# Design review: a minibinder for Helicobacter pylori triosephosphate isomerase

The target, possibly only part of the enzyme: MTKIAMANFKSAMPIFKSHAYLKELEKTLKPQHFDRVFVFPDFLGLLPNSFLHFTLGVQNAYPRDCGAFTGEITSKHLEELKIHTLLIGHSERRVLLKESPSFLKEKFDFFKSKILKLFIVLAKN

The starting binder, 71 residues long: SEDYLRIIDIDENGNEKVRKIFRKPSKKDGGYDYYLEEDGELVPMDEDEKELAEIFNDFFNIELYIIDEED

The two are predicted to dock like this:
């Protein structure tokens, strides 16, 4: 049996507190707590993905390689950041940002062949 | 008004259970008192839950999934 922890920061941490937290977590996280740890800061709270005791992921990405998508994070950005873990379909995006089921399907279809770890949050409101 | 750590436990069959650890400033020192809530009721915290609160103490208002996966 494998025990996995996924920590979703949402938009709850100031930028530099997120950076400090990630560095401290790398030092304090013990292997016996969990077999795998994933951490999802908001975009500005990220650091280069070089941690040994947990894996960074992003809370959202636009389902395109790059282009005229002002404000969006695309797969080319994820490749440059060495991020291979993505969370999609969070209820806050579906409820607050009104992302449709068809848009969620578009994200799934685009990223299923491009990302090593795709987490889908299907929990109802 | 209170900060909490939302814990979503996912068992091997995909069933979800939600736990919330609240904190309040301690009246006796500069620290916090922690309270676990399940389904709207306060329940005793075990040692694993106390350790989770310690690991994530500085950044309550995050969401934590704990997933049991078959090998």
């Amino acid at each position: 049996m494998t025990k996995i922890a996924m920590a979703n920061f949402k938009s709850a941490m100031p930028i530099f507190k997120s950076h400090a937290y990630l560095k401290e977590l790398e030092k304090t996280l013990k292997p016996q707590h969990f077999d795998r740890v994933f951490v999802f800061p908001d975009f500005l709270g990220l650091l280069p993905n070089s941690f040994l005791h947990f894996t960074l992921g992003v809370q959202n990405a636009y389902p395109r390689d790059c282009g005229a998508f002002t404000g969006e994070i695309t797969s080319k950005h994820l490749e440059e950041l060495k991020i291979h873990t993505l969370l999609i379909g969070h209820s806050e995006r579906r409820v607050l940002l009104k992302e449709s089921p068809s848009f969620l399907k578009e994200k799934f279809d685009f990223f299923k062949s491009k990302i090593l770890k795709l987490f889908i949050v299907l929990a109802k409101n | 008004s209170e900060d909490y750590l939302r814990i979503i436990d996912i068992d091997e069959n995909g069933n979800e259970k939600v736990r919330k650890i609240f904190r309040k400033p301690s009246k006796k020192d500069g620290g916090y008192d922690y309270y676990l809530e399940e389904d709207g009721e306060l329940v005793p915290m075990d040692e694993d839950e106390k350790e989770l609160a310690e690991i994530f103490n500085d950044f309550f208002n995050i969401e934590l999934y704990i997933i049991d996966e078959e090998d």

The site centers on the target's N-terminal strand, T2 to N8, and the nearby strand residues V37, K117, F119 and V121. Helical positions supply K17, Y21 and L25, while loops supply F9, K10, A12 to P14, L29 to F34, and H90, among others. The surface thus mixes hydrophobic side chains with lysines and histidines.

All structures and binding effects here are computed, and none of these binders has been made or tested. Each step applies one replacement to the running best, beginning with the starting binder, which has no reliable predicted placement on the target.

## 1. D71->N

The binder's last residue changes from an acid to a neutral amide. With the starting placement uncertain, D71 has no assignable partners.

D71->N on the target: a probable wash, by prediction. The placement remains uncertain, so removing this charge does not seem enough to settle it. The starting binder stays the running best.

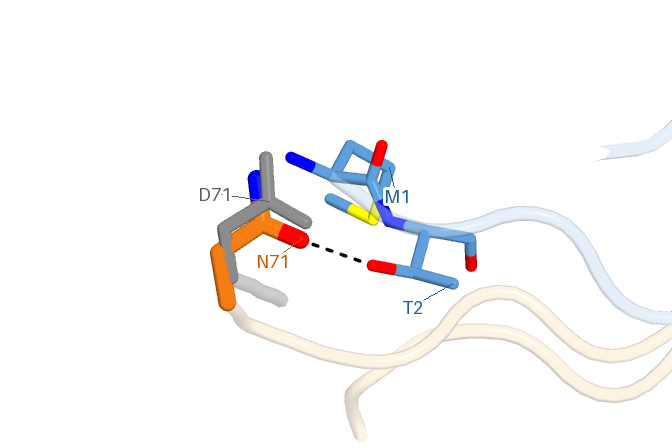
D71->N near target M1 and T2, with the old side chain in gray, the new one in orange and target residues in blue. Here and below, any dashes link polar atoms that lie close in one sampled model; some don't hold up in repeat predictions, and the text doesn't count them.

## 2. F59->Y

This replacement adds a hydroxyl to an aromatic ring in a binder loop. What F59 touches in the starting binder is unknown.

The predicted affinity conferred by F59->Y roughly equals that of the running best. No dependable binding mode emerges, leaving no contacts to interpret, and F59 is retained.

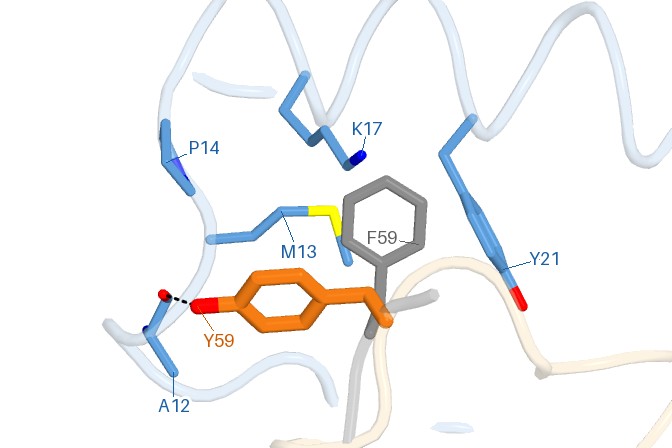
F59->Y with target A12, M13, P14, K17 and Y21.

## 3. E12->Y

In an early binder loop, a glutamate with no established partners gives way to a large aromatic residue.

E12->Y appears inconsequential for predicted binding. Tyrosine offers more surface for packing, but the binder still finds no definite seat. The replacement is not kept.

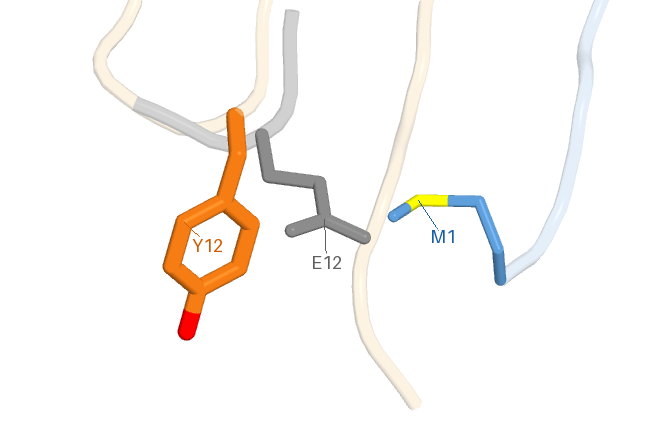
E12->Y beside target M1.

## 4. L64->I

L64, in the binder's fourth strand, also has no assignable contacts. Isoleucine keeps its size and hydrophobicity but moves the branch point next to the backbone.

L64->I on the target: a large predicted improvement. The binder now takes a well-defined position, with I64 against target A7 and the adjacent binder E63 pairing backbone to backbone with target N8. Beta-branched residues favor extended conformations, so isoleucine may steady this strand for pairing with the target's, or may simply fit better over the small alanine. This design becomes the running best.

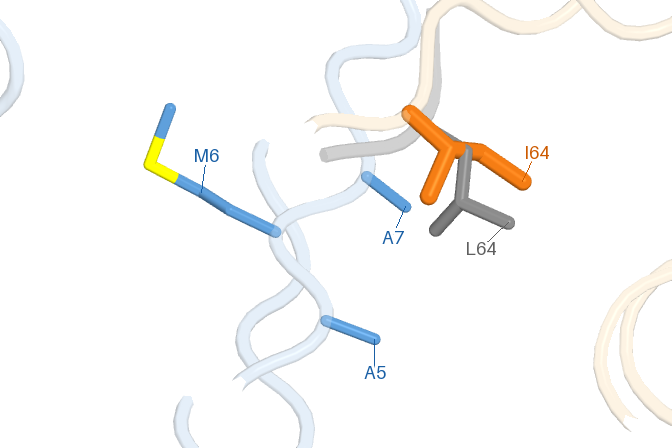
L64->I alongside target A5, M6 and A7.

## 5. I55->Q

I55, in the binder's helix, rests against target L29. Glutamine puts a polar amide in its place.

The computed affinity conferred by I55->Q trails that of the running best by a wide margin. Q55 lies against target Y21 instead, and the binder shifts: its D48 loses a salt bridge to target K3, which pairs with binder D68. Losing the hydrophobic contact with L29 probably unseats the helix, and new contacts at the target's N-terminus do not compensate. I55 stays.

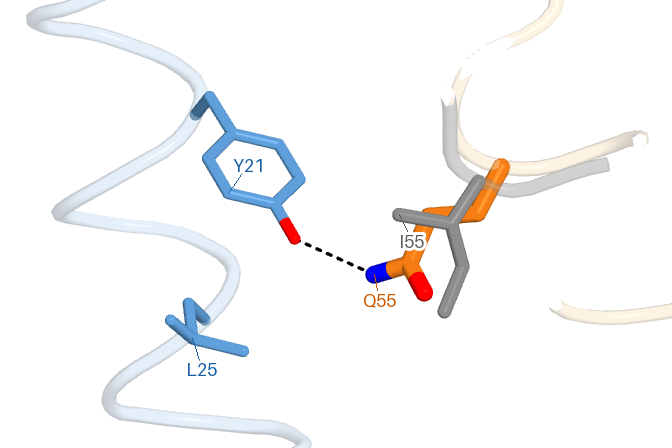
I55->Q with target Y21 and L25, the old binder superimposed on the new pose.

## 6. E63->Q

Besides its backbone pairing, binder strand residue E63 hydrogen-bonds to target N8 and H90 and forms a salt bridge with target K10. Glutamine has nearly the same shape without the charge.

E63->Q appears strongly detrimental to modelled binding. Q63 keeps the hydrogen bonds and still touches K10, but the salt bridge is gone, as is the contact between binder Y65 and target V121. The lost charge is the likeliest cause, and E63 is retained.

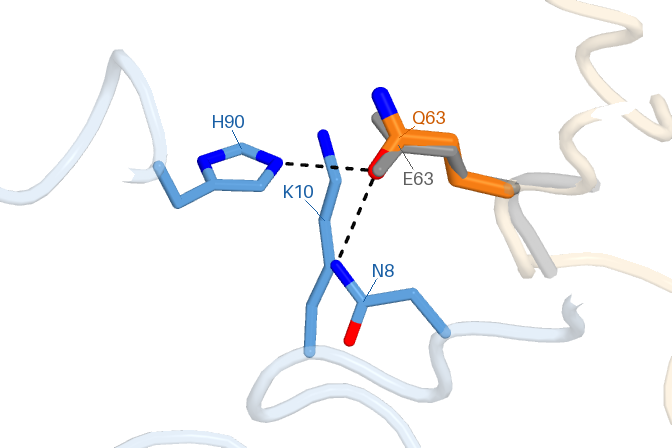
E63->Q among target N8, K10 and H90.

## 7. E51->Y

Binder helix residue E51 lies along target P31, Q32 and H33, hydrogen-bonding to the backbone of the latter two. Here it becomes a bulkier, uncharged tyrosine.

E51->Y on the target: a predicted impairment. Y51 contacts target L29 and H33 and hydrogen-bonds to the backbone of target K30, while binder I55 loses its hold on L29. The ring seems to trade a well-matched polar contact for packing that displaces a neighbor. The running best is unchanged.

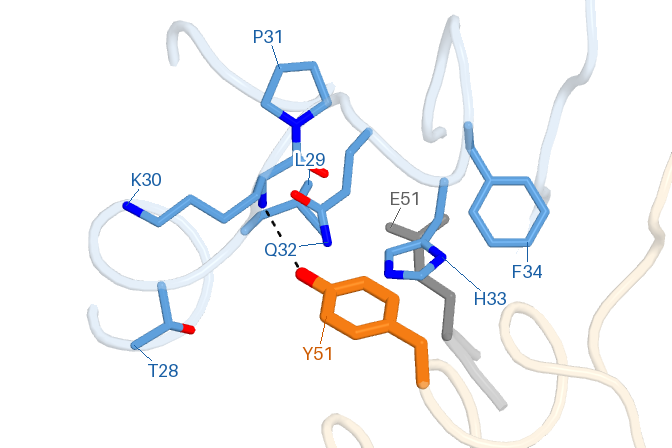
E51->Y beside the target segment from T28 to F34.

## 8. F59->L

In the running best, binder loop residue F59 nestles against target A12, M13, P14 and K17. Leucine is also hydrophobic, but smaller and not aromatic.

The expected affinity conferred by F59->L falls far below that of the running best. The binder can no longer be placed reliably. Leucine may cover this patch less well than a flat ring, though there are no dependable contacts to confirm it. The replacement is dropped.

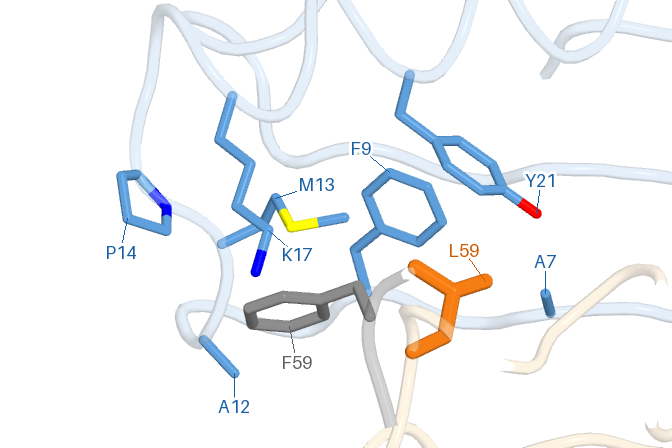
F59->L with target residues including A12, M13, P14 and K17.

## 9. E51->K

This step reverses the charge of binder E51, which holds the backbone of target Q32 and H33.

E51->K appears highly detrimental to predicted binding. K51 makes no lasting contact, and binder E47 and D48 lose their packing on target H33 and F34, respectively. Lysine cannot accept hydrogen bonds from backbone amides as a carboxylate can, which plausibly releases the helix from this loop. E51 stays.

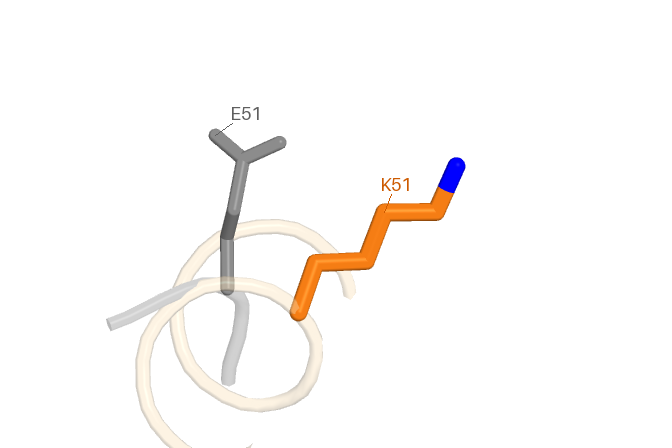
E51->K with the old binder overlaid on the new pose and no target residue near enough to draw.

## 10. E51->I

The same binder glutamate, seated against target P31 to H33, now becomes a shorter, branched, nonpolar residue.

E51->I on the target: a severe predicted impairment. No trustworthy placement remains. Isoleucine has no side-chain hydrogen-bonding group, and together with the tyrosine and lysine results this suggests that the target loop needs glutamate's particular bonding. The running best stands.

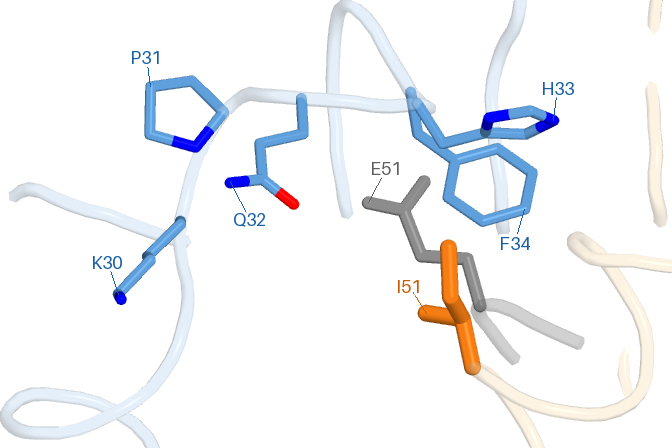
E51->I near target K30, P31, Q32, H33 and F34.

## 11. F59->W

Binder F59, which touches target A12, M13, P14 and K17, is enlarged to tryptophan.

The modelled affinity conferred by F59->W lags far behind that of the running best. W59 keeps A12 and M13 but loses P14 and K17, and a new hydrogen bond from the backbone of binder I55 to target Y21 does not make up the difference. Since leucine also fares poorly, this arrangement seems to depend on shape more than on hydrophobicity alone. F59 is retained.

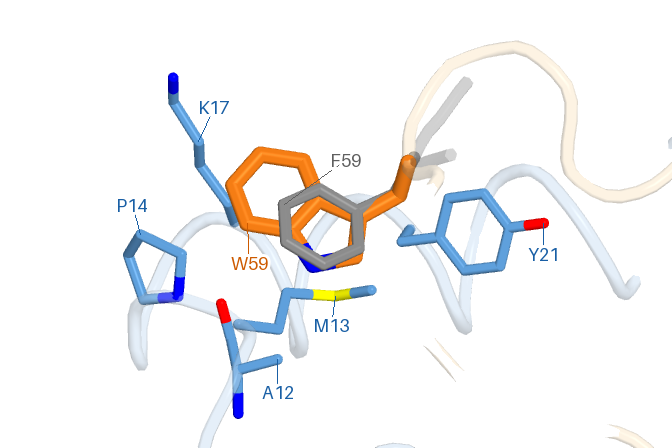
F59->W with target A12, M13, P14, K17 and Y21.

## 12. I62->N

I62, in the loop just before the binder's fourth strand, leans on target F9. Asparagine is similar in length but polar.

I62->N appears very harmful to computed binding. The binder loses its defined position. A likely reason is that burying an amide beside a phenyl ring costs it hydrogen bonds to water and offers little in return. I62 stays.

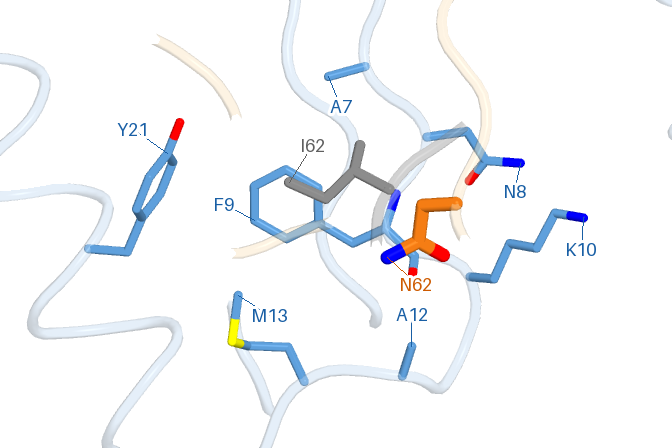
I62->N with target residues including A7, F9, M13 and Y21.

## 13. F60->E

Binder loop residue F60 has no persistent contact with the target. The replacement exchanges its hydrophobic ring for a negative charge.

F60->E on the target: a predicted improvement. E60 only grazes target K10 and A12, but its surroundings rearrange. Binder F56 gains packing on target L25 and V37, and the backbone of binder I55 hydrogen-bonds to target Y21. Meanwhile binder F59 leaves target A12 and M13, and binder D58 loses a backbone hydrogen bond to target K17.

The benefit is probably indirect: glutamate tolerates solvent and may let the loop settle with F56 better buried. F60->E joins L64->I in the running best.

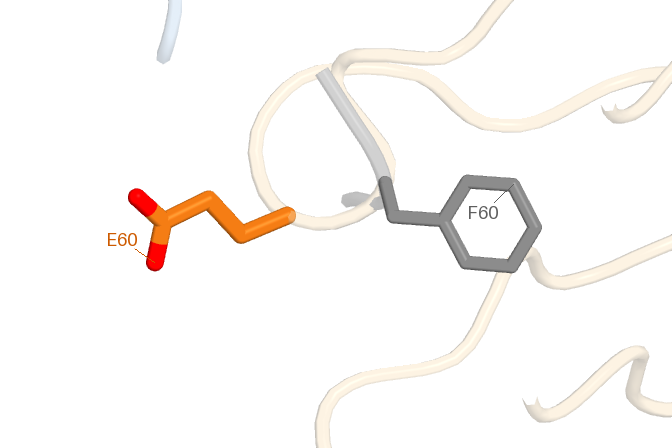
F60->E with the old binder superimposed on the new pose and no target residue close enough to show.

## 14. Y65->T

Binder strand residue Y65 pairs with the backbone of target M6, lies against target M6 and V121, and hydrogen-bonds to target H90. Threonine suits strands and has a hydroxyl, but is much shorter.

The predicted affinity conferred by Y65->T trails that of the running best. T65 keeps the interactions with M6 but reaches neither V121 nor H90, and binder E63 loses side-chain contact with target N8. Tyrosine's reach seems to matter more here than a preference for strands, and Y65 remains.

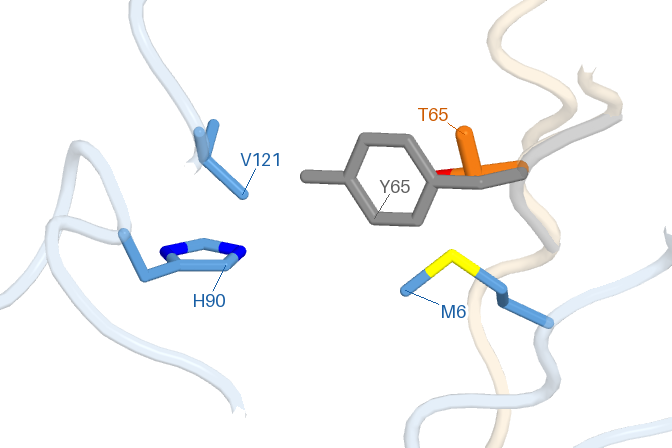
Y65->T with target M6, H90 and V121.

## 15. V18->Q

V18, in the binder's second strand, makes no sustained contact with the target. It becomes a longer, polar glutamine.

V18->Q appears to make little difference to expected binding. Q18 does not engage the target either, which fits a position outside the working interface. The replacement is not carried forward.

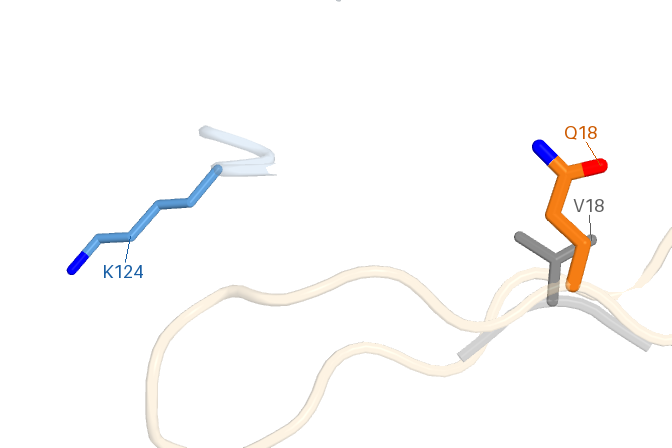
V18->Q near target K124.

## 16. F56->Q

Just past the binder's helix, F56 sits against target A7, L25 and V37. Glutamine replaces its ring with a flexible polar chain.

F56->Q on the target: a large computed impairment. The variant has no reliable binding mode. Those target side chains offer an amide no hydrogen-bonding partner, so the phenyl ring is probably a hydrophobic anchor. F56 stays.

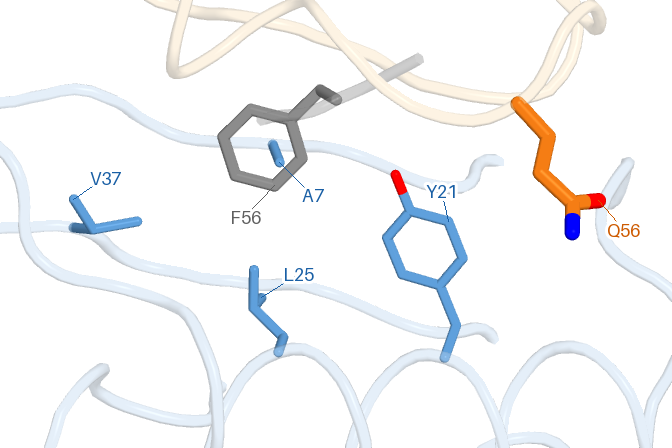
F56->Q with target A7, Y21, L25 and V37, the variant overlaid on the earlier design's pose.

## 17. E69->R

Late in the binder's fourth strand, E69 pairs with the backbone of target T2, touches target I4 and forms a salt bridge with target K117. Arginine reverses its charge.

The modelled affinity conferred by E69->R about matches that of the running best. R69 keeps the backbone pairing but loses I4 and K117, while binder N57 gains a hydrogen bond to target Y21. Either the lost contacts contribute little or the new bond offsets them. The running best keeps E69.

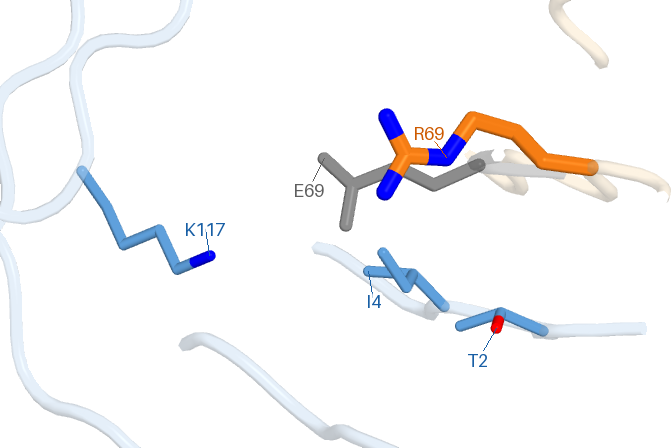
E69->R with target T2, I4 and K117.

## 18. L52->E

Binder helix residue L52 presses against target F34. Glutamate introduces a charge at this hydrophobic contact.

L52->E appears detrimental to predicted binding. E52 forms a salt bridge with target K3, but binder D48 loses both its own bridge to that lysine and its contact with F34. Binder I55 and F56 pick up target H33 and F34, respectively. The design seems merely to exchange one salt bridge for another while giving up leucine's packing, and L52 is retained.

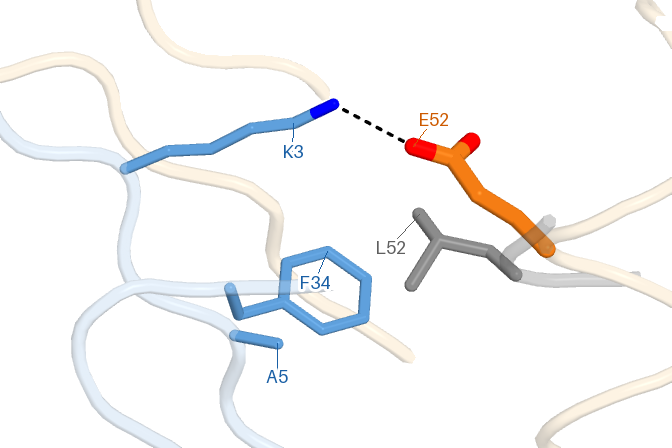
L52->E with target K3, A5 and F34.

## The resulting design and what the target wants

The overall best design carries L64->I/F60->E and is predicted to bind far better than the starting binder, with a well-defined interface.

Its sequence: SEDYLRIIDIDENGNEKVRKIFRKPSKKDGGYDYYLEEDGELVPMDEDEKELAEIFNDFENIEIYIIDEED

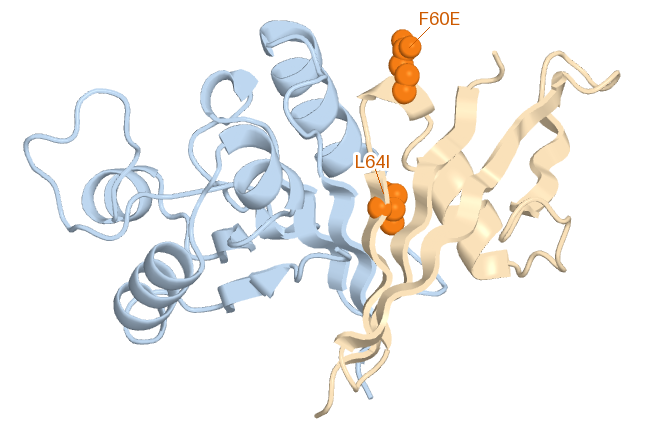
The final complex, with the target in pale blue, the binder in pale orange and the side chains changed by L64->I/F60->E as orange spheres.

The predictions favor a binder strand running antiparallel to the target's N-terminal strand, with binder E63, Y65, I67 and E69 pairing with target N8, M6, I4 and T2. Along this binder strand, they prefer isoleucine to leucine at 64, over target A7. They also favor an acid at 63, near target N8, K10 and H90, although its salt bridge to K10 is absent from the final model. At 65, they favor a tyrosine that reaches target V121 and H90.

The binder's helix and the following loop supply the main hydrophobic contacts: L52 on target F34, I55 on target L29, F56 on target A7, L25 and V37, and I62 on target F9. In the models, binder position 51 does best with a glutamate bonded to the backbone of target Q32 and H33, and position 60 does better with glutamate than with a phenylalanine that has no steady partner.

The predictions argue against making those hydrophobic positions polar, even to gain a salt bridge, and against removing the acid at binder 51 or 63. Leucine and tryptophan at binder 59 are also disfavored, though both precede the loop rearrangement that comes with F60->E. Binder positions 18 and 69 each tolerate the one replacement tried, while the neutral results at 12 and 71, and for F59->Y, say little because they come from a binder with no settled placement.